# A helical minibinder on the sheet of an ABM domain

The surface this binder covered was mostly β-strand, on an ABM domain-containing protein from Pseudomonadota. It offered a patch of hydrophobic and aromatic side chains, an exposed histidine, stretches of accessible backbone and a border of charged residues. The binder was a helical miniprotein of 73 residues.

Target sequence: MPYARINMAEFRTRDEMTKTLSILKNDIKSVFPEIRAFTAIETSETSILTISVYDDKAAADRALEQRDKHHEDKDLSDIFSHEGFVECMYFDNEKLAL

Starting binder sequence: SREEEIRRLEHKERMMEIFARAHENQIEGAAARVEREGSPELREELEDVIARYEAFMAKFRRAQAELERVRAQ

Folding the sequences together gives this model.
């Protein structure tokens, strides 16, 4: 059953946020090999909200280890999350211009 | 600046309040499912949701303490 995690990431500066967004935009599958969908929303000058979708909870759990390895710090006090099973997912058109 | 840091921490706290309610609602739903069906799988799900909430609340309490500390400077 598909599984999703919603993350809020806070940054000290806008430059740090922009660098992180650039990495995710260019390398998301390298960082998270099992990710099936990814959305990032700017929620303030120094914060983003992301939605990540995986094939199952086990894949989502492995992604936490991949995230920790990327940051090299398991105590990511500037990231907090909520997660759960996906009951419905709808895409009208997969050709979105970004 | 200290004012910018306070604004950032206040925004984080507001977002964490929203996430806390989402966790609480998820626990309520999982508990209701256990009450209706009582399967081992549903009990494991409820325990998992509670554990995630407790981990989230530890982060939330640390964020609140940080905001209080910065305000007191």
């Amino acid at each position: 059953m598909p599984y999703a995690r919603i993350n809020m990431a806070e940054f000290r500066t806008r430059d740090e946020m922009t660098k992180t967004l650039s990495i995710l935009k260019n390398d998301i599958k390298s960082v998270f090999p099992e990710i099936r969908a990814f959305t990032a929303i700017e929620t303030s000058e120094t914060s983003i909200l992301t939605i990540s979708v995986y094939d199952d909870k086990a894949a989502a759990d492995r992604a936490l280890e991949q995230r920790d390895k990327h940051h090299e710090d398991k105590d990511l006090s500037d990231i907090f999350s909520h997660e759960g099973f996906v009951e419905c997912m709808y895409f009208d058109n997969e050709k979105l211009a970004l | 600046s200290r004012e910018e840091e306070i604004r950032r921490l206040e925004h984080k706290e507001r977002m964490m309040e929203i996430f806390a309610r989402a966790h609480e609602n998820q626990i309520e739903g999982a508990a209701a499912r256990v009450e209706r069906e009582g399967s081992p799988e549903l009990r494991e799900e409820l325990e998992d949701v509670i554990a995630r909430y407790e981990a989230f609340m530890a982060k939330f309490r640390r964020a609140q303490a940080e905001l209080e500390r910065v305000r007191a400077q």

All structures and binding effects here were computed rather than measured, so they may be mistaken.

At the start, the binder's first helix lay across target Ile6, Met8, Phe80 and His82, while its second helix reached target Lys57, Ile79, Phe80 and Glu83. Each mutant was built from the best design so far, the incumbent, and compared with it.

## The acidic border and the outer positions

The first mutant combined Lys12 to Asn with Arg62 to His. Lys12 had rested against target Glu10 and formed a salt bridge with Asp78, while Arg62 had no lasting contact. The pair underperformed in silico. Asn12 touched target Ile79 instead, and although binder Arg8 reached Glu10, binder Lys59 lost its hydrogen bond to the Ile79 backbone. Removing a positive charge beside acidic residues was the likelier cause, though neither mutation was tested alone.

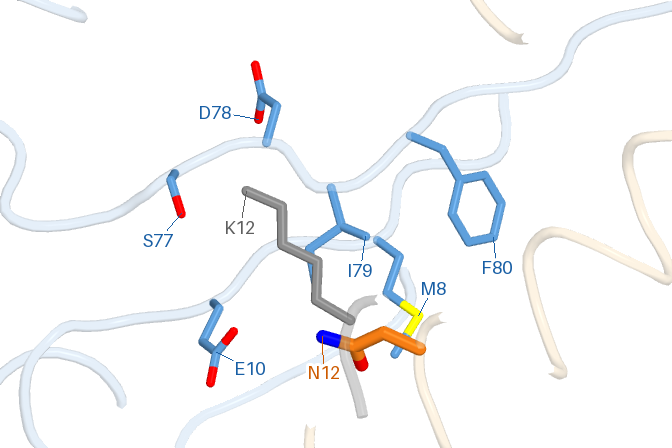
Lys12 to Asn near target Glu10, Asp78 and Ile79, with the old side chain gray, the new one orange and target residues blue. Here and below, any dashes link polar atoms that lie close in one sampled model; only those that persist from model to model count as bonds in the text.

Arg43 to Ala shortened a second-helix residue that had no steady hold on the target. In silico, the mutant was level with the incumbent and was not kept. Ala43 made no contact either, and a new touch between binder His11 and target Met8 brought no evident gain.

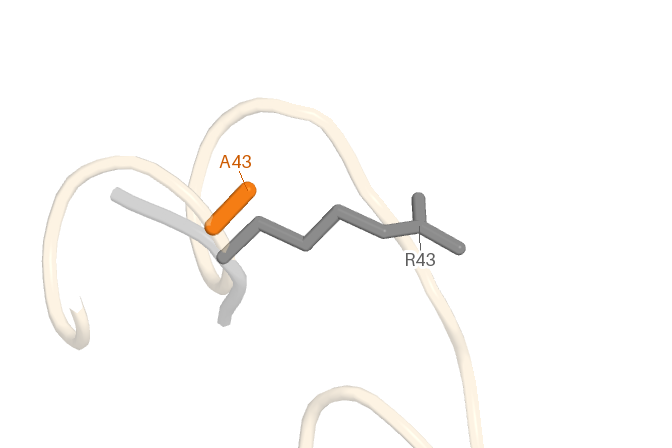
Arg43 to Ala, with no target residue near enough to draw.

## The aromatic residues of the sheet

Phe19 to Trp came together with Glu45 to Arg. Phe19 had sat among target Ile6, Phe80, Ser81 and His82, whereas Glu45 only grazed Phe85. This mutant underperformed badly in silico, and no reliable pose emerged. The larger indole may have crowded the site, or Arg45 may have been repelled by target Lys57 nearby.

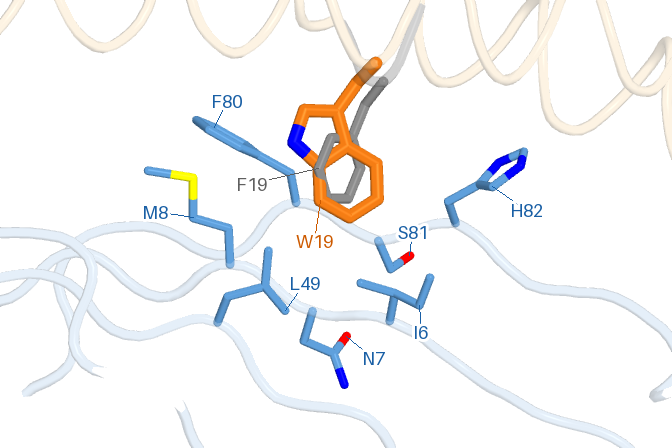
Phe19 to Trp among target Ile6, Met8, Phe80, Ser81 and His82.

Glu45 to Tyr, made alone, changed the acid that brushed target Phe85. It outperformed the starting design in silico and became the incumbent. Tyr45 packed against Phe85, probably because an aromatic ring covers a nonpolar surface better than a carboxylate, which prefers water.

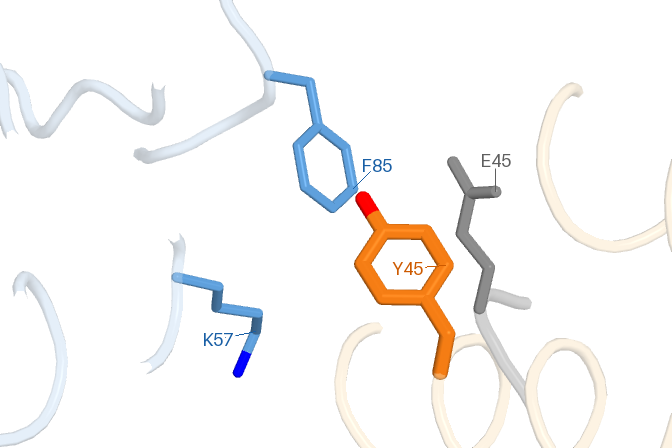
Glu45 to Tyr beside target Lys57 and Phe85.

His23 to Phe replaced a ring that both leaned on target His82 and hydrogen-bonded to it. The result underperformed in silico. Phe23 kept the packing but could not make the bond, which suggested that the polar nitrogens mattered. New contacts from binder His11 to target Thr43 and Ser47 did not make up the difference.

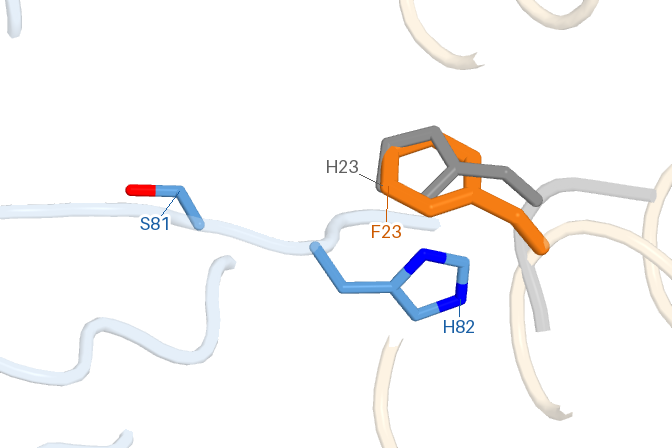
His23 to Phe next to target Ser81 and His82.

## Along the first helix

Arg21 to Ala trimmed a side chain with no persistent target contact. Performance in silico was essentially unchanged, so the incumbent stayed. Ala21 was also clear of the target, as expected for a position outside the interface.

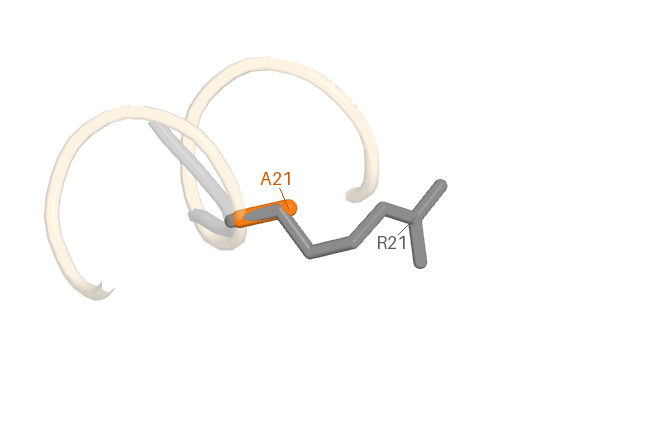
Arg21 to Ala, with no target residue within drawing range.

The next mutant paired His11 to Phe with Ala55 to Lys. His11 had only skimmed target Met8 and Thr43, and Ala55 had no regular partner. Together they outperformed the incumbent in silico, and both were carried forward alongside Tyr45. Phe11 settled onto Met8 and Thr43, while Lys55 stayed off the target. Better nonpolar packing was a plausible explanation, but a contribution from the lysine could not be excluded. The gain came despite binder Asp48 now lying near the like charge of target Glu83.

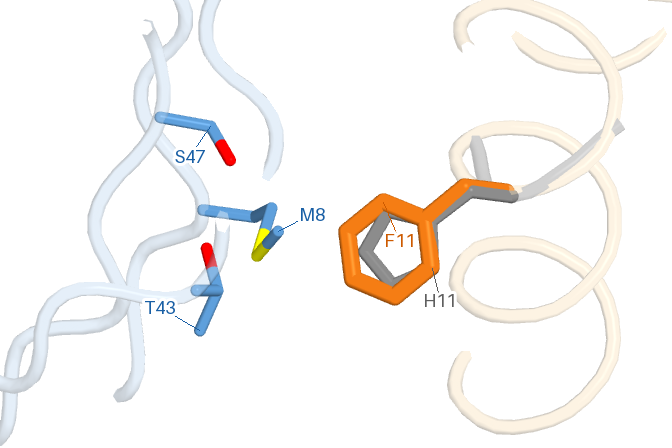
His11 to Phe beside target Met8, Thr43 and Ser47.

His23 to Phe was then made in this new background, where His23 still packed on target His82 and hydrogen-bonded to it. Again it underperformed in silico. Phe23 retained only the packing, and binder Gln26 stopped leaning on His82. The repeat strengthened the inference that this spot needed a hydrogen-bonding partner.

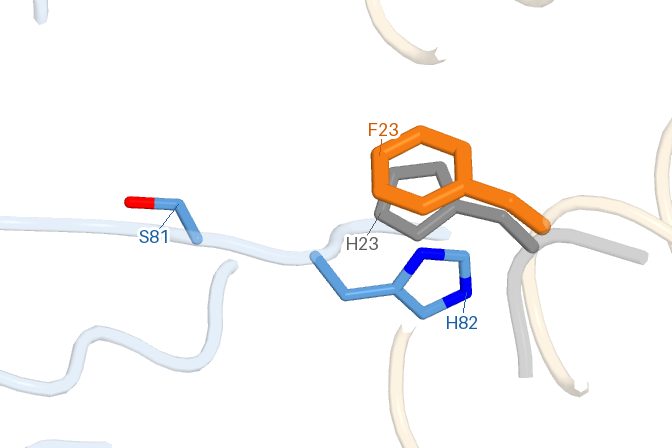
His23 to Phe in the later background, with target Ser81 and His82.

Ala22 to Ser added a hydroxyl to a methyl group that lay against target His82. In silico, this underperformed by a wide margin. Ser22 kept the contact and even gained a hydrogen bond to His82. However, binder Lys12 traded its Asp78 salt bridge and Phe80 contact for a touch on Ile79, and binder Phe19 left Ser81. The hydroxyl may have nudged the helix out of its seat, and serine also favors a helix less than alanine does.

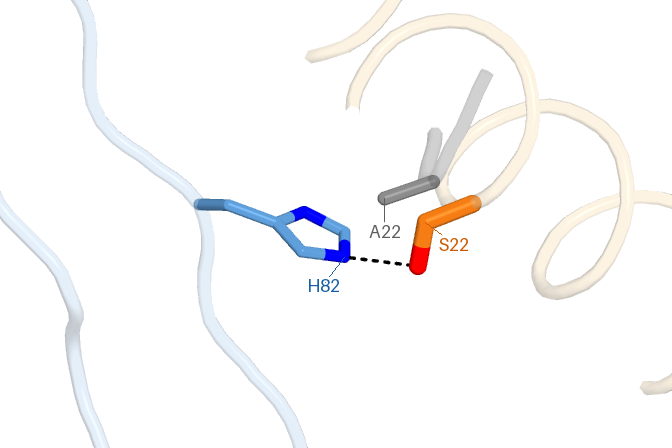
Ala22 to Ser against target His82.

Phe19 to Met put a flexible chain in place of the ring that spanned target Ile6, Phe80, Ser81 and His82. The mutant heavily underperformed the incumbent in silico. Met19 reached only Phe80 and His82, and binder Phe11 came off target Thr43. Being hydrophobic was apparently not enough without the ring's broad, flat shape.

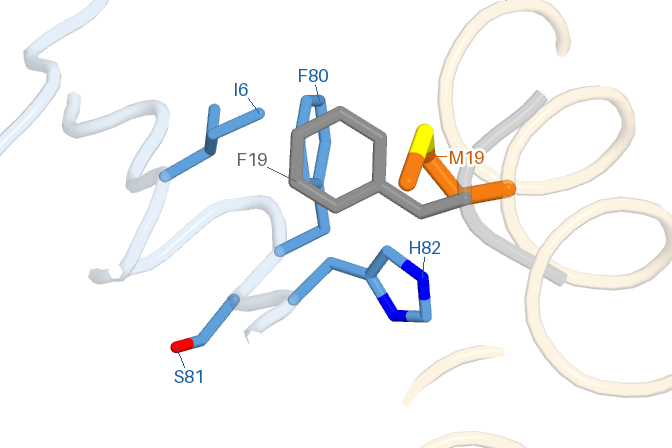
Phe19 to Met among target Ile6, Phe80, Ser81 and His82.

Lys12 to His was combined with Ala22 to Ser. Lys12 had formed salt bridges with target Glu10 and Asp78 and lain on Phe80, while Ala22 touched His82. The combination underperformed severely in silico. His12 contacted only Ile79, Ser22 again bonded to His82, and binder Lys59 lost its bond to the target backbone. Since Ser22 alone had already caused a large drop, the cost of losing the lysine could not be read from this mutant.

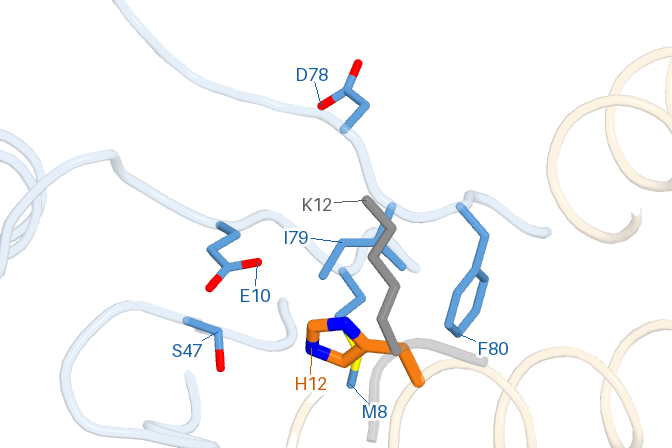
Lys12 to His near target Glu10, Asp78, Ile79 and Phe80.

## The strand from Asp78 to Phe85

Arg52 to His and Lys59 to Trp both altered the second helix. Arg52 had packed and paired its charge with target Glu83, and Lys59 had donated a hydrogen bond to the Ile79 backbone. The mutant underperformed drastically in silico, with no dependable placement on the target. Losing long, positive side chains along this acidic strand probably hurt, although the bulk of tryptophan might also have interfered.

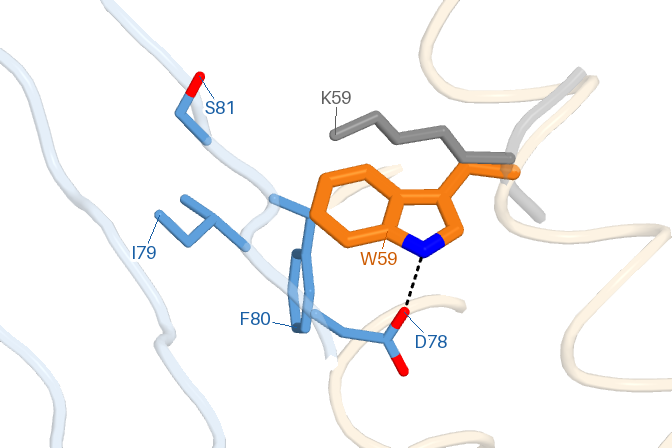
Lys59 to Trp alongside target Asp78, Ile79, Phe80 and Ser81.

Ala22 to Gly was tried with Gln26 to Gly. Both original residues had touched target His82, and Gln26 also hydrogen-bonded to the Glu83 backbone. The double mutant greatly underperformed in silico and gave no trustworthy complex. Glycine removed the side chains behind those contacts, and glycines about a turn apart probably loosened the helix too.

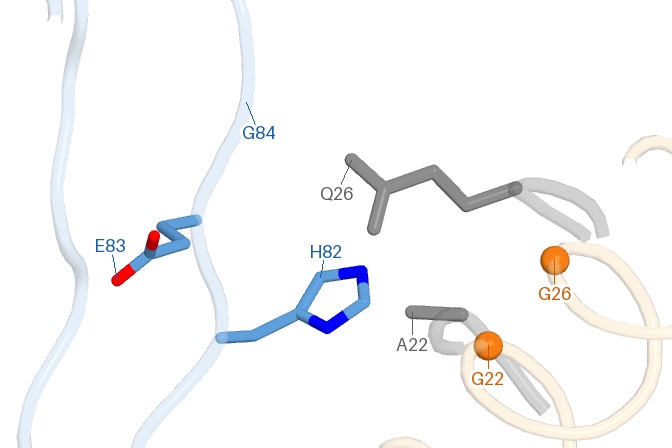
Gln26 to Gly and Ala22 to Gly facing target His82, Glu83 and Gly84.

Ala30 to Tyr enlarged a first-helix residue that had no stable contact with the target. This mutant outperformed the incumbent in silico and took its place. Tyr30 itself only brushed target Phe85, but binder Tyr45 now packed on target Tyr3 and hydrogen-bonded to it. The benefit may therefore have been indirect, with the new ring helping to position Tyr45.

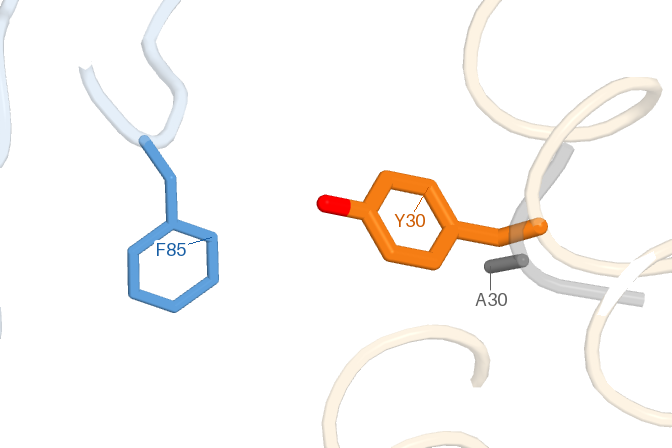
Ala30 to Tyr near target Phe85.

## The central patch and its flanks

Phe19 to Gln placed a polar amide where the ring now touched target Ile6, Met8, Phe80, Ser81 and His82. It underperformed sharply in silico, and the binder shifted. Gln19 kept Phe80 and Ser81 and bonded to the Ser81 backbone, but gave up the rest. Binder Phe11 and Met15 picked up target Ile79, while Phe11 lost target Met8 and binder Arg8 lost Glu10. As with methionine, the likely problem was a narrower side chain that could not cover the patch.

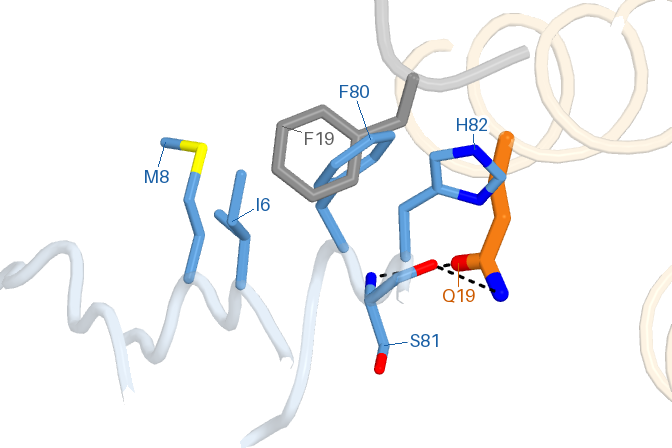
Phe19 to Gln among target Ile6, Met8, Phe80, Ser81 and His82.

Tyr45 to Gln was joined by Arg52 to Gln. Tyr45 had packed on target Tyr3, Lys57 and Phe85 and bonded to Tyr3, while Arg52 held its salt bridge with Glu83. In silico, the pair underperformed substantially. Gln45 kept only Phe85, and Gln52 had no lasting contact. Both aromatic packing and a charge pair had gone, so either loss could have dominated.

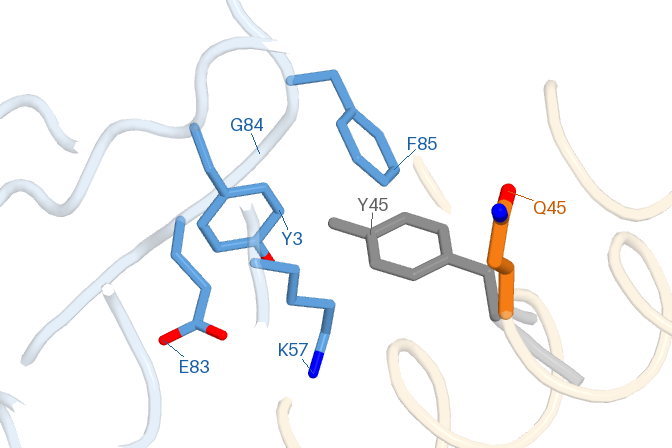
Tyr45 to Gln near target Tyr3, Lys57, Glu83 and Phe85.

Another mutant carried Met15 to Leu and His23 to Met. Met15 had lain across target Met8 and Phe80, and His23 had packed and bonded with His82. It underperformed the incumbent by a long way in silico, leaving the binding geometry unresolved. Methionine, like phenylalanine, could not reproduce the histidine's hydrogen bond, and branched leucine may have fitted poorly where a straight chain had been.

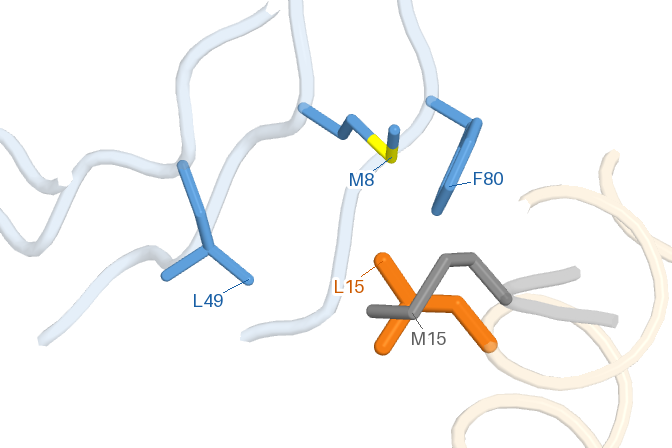
Met15 to Leu beside target Met8, Leu49 and Phe80.

## Beside His82 and Glu83

Gln26 to Arg changed the residue that rested on target His82 and bonded to the Glu83 backbone. The mutant strongly underperformed in silico, and no convincing pose was found. A positive charge near a glutamate might look attractive, but the original bond was to the backbone, and it probably depended on glutamine's particular reach and geometry.

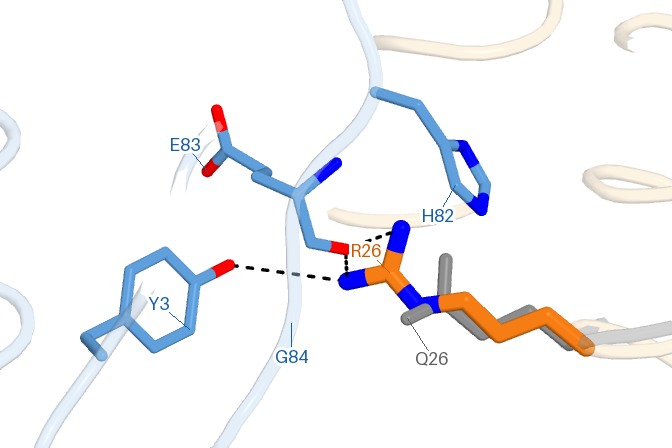
Gln26 to Arg near target Tyr3, His82, Glu83 and Gly84.

Gln26 to Thr was paired with Arg52 to Ala. Gln26 had engaged target His82 and the backbone of Glu83, and Arg52 had engaged the Glu83 side chain. This mutant underperformed markedly in silico and could not be placed with confidence. Both replacements were probably too short to reach their partners, though their separate effects remained unknown.

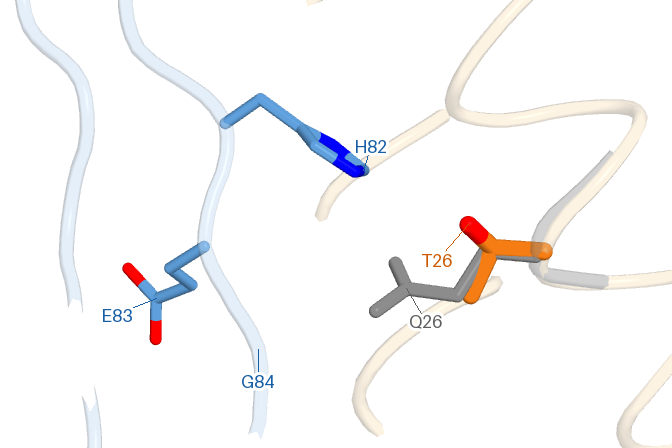
Gln26 to Thr, laid onto the incumbent's pose, with target His82, Glu83 and Gly84.

## The whole interface

The best design overall carried His11 to Phe, Ala30 to Tyr, Glu45 to Tyr and Ala55 to Lys. It far outperformed the starting binder in silico, and its interface was predicted with confidence.

Final binder sequence: SREEEIRRLEFKERMMEIFARAHENQIEGYAARVEREGSPELREYLEDVIARYEKFMAKFRRAQAELERVRAQ

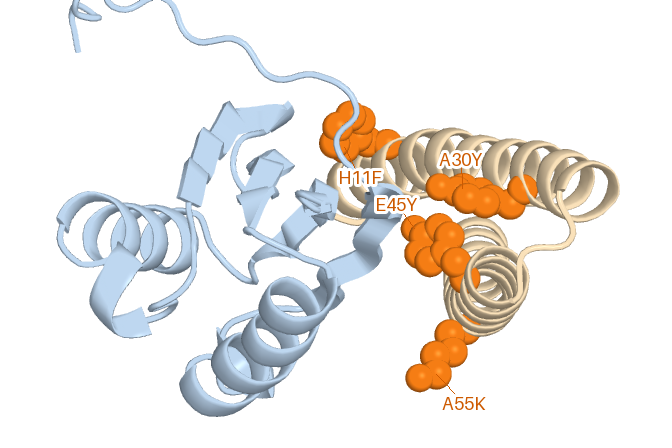
The final complex, with the target pale blue, the binder pale orange and side chains that differ from the start as orange spheres.

The predictions favored Phe19 at the center of the binder's face, spanning target Ile6, Met8, Phe80, Ser81 and His82. Binder Met15, Met16 and Phe56 also covered Phe80, although none was tested alone. Around target His82, the preference was for small, nonpolar Ala22, hydrogen-bonding His23, and Gln26 reaching the Glu83 backbone.

The predicted gains came at the margins, from mutants that added aromatic rings. Binder Tyr45, apparently helped by Tyr30, covered target Tyr3 and Phe85, and Phe11, introduced with Lys55, covered Met8 and Thr43. The models also favored keeping long, positive side chains toward the target's acids: Lys12 by Glu10 and Asp78, Arg52 by Glu83, and Lys59 by Asp78 and the Ile79 backbone. That evidence came only from paired mutations. Binder positions 21 and 43 tolerated alanine.

The predictions argued against narrower side chains at binder position 19, serine at 22, a nonpolar residue at 23 and arginine at 26. In these models, a new hydrogen bond at 19 or 22 was a poor trade when it came with disturbed packing along the first helix.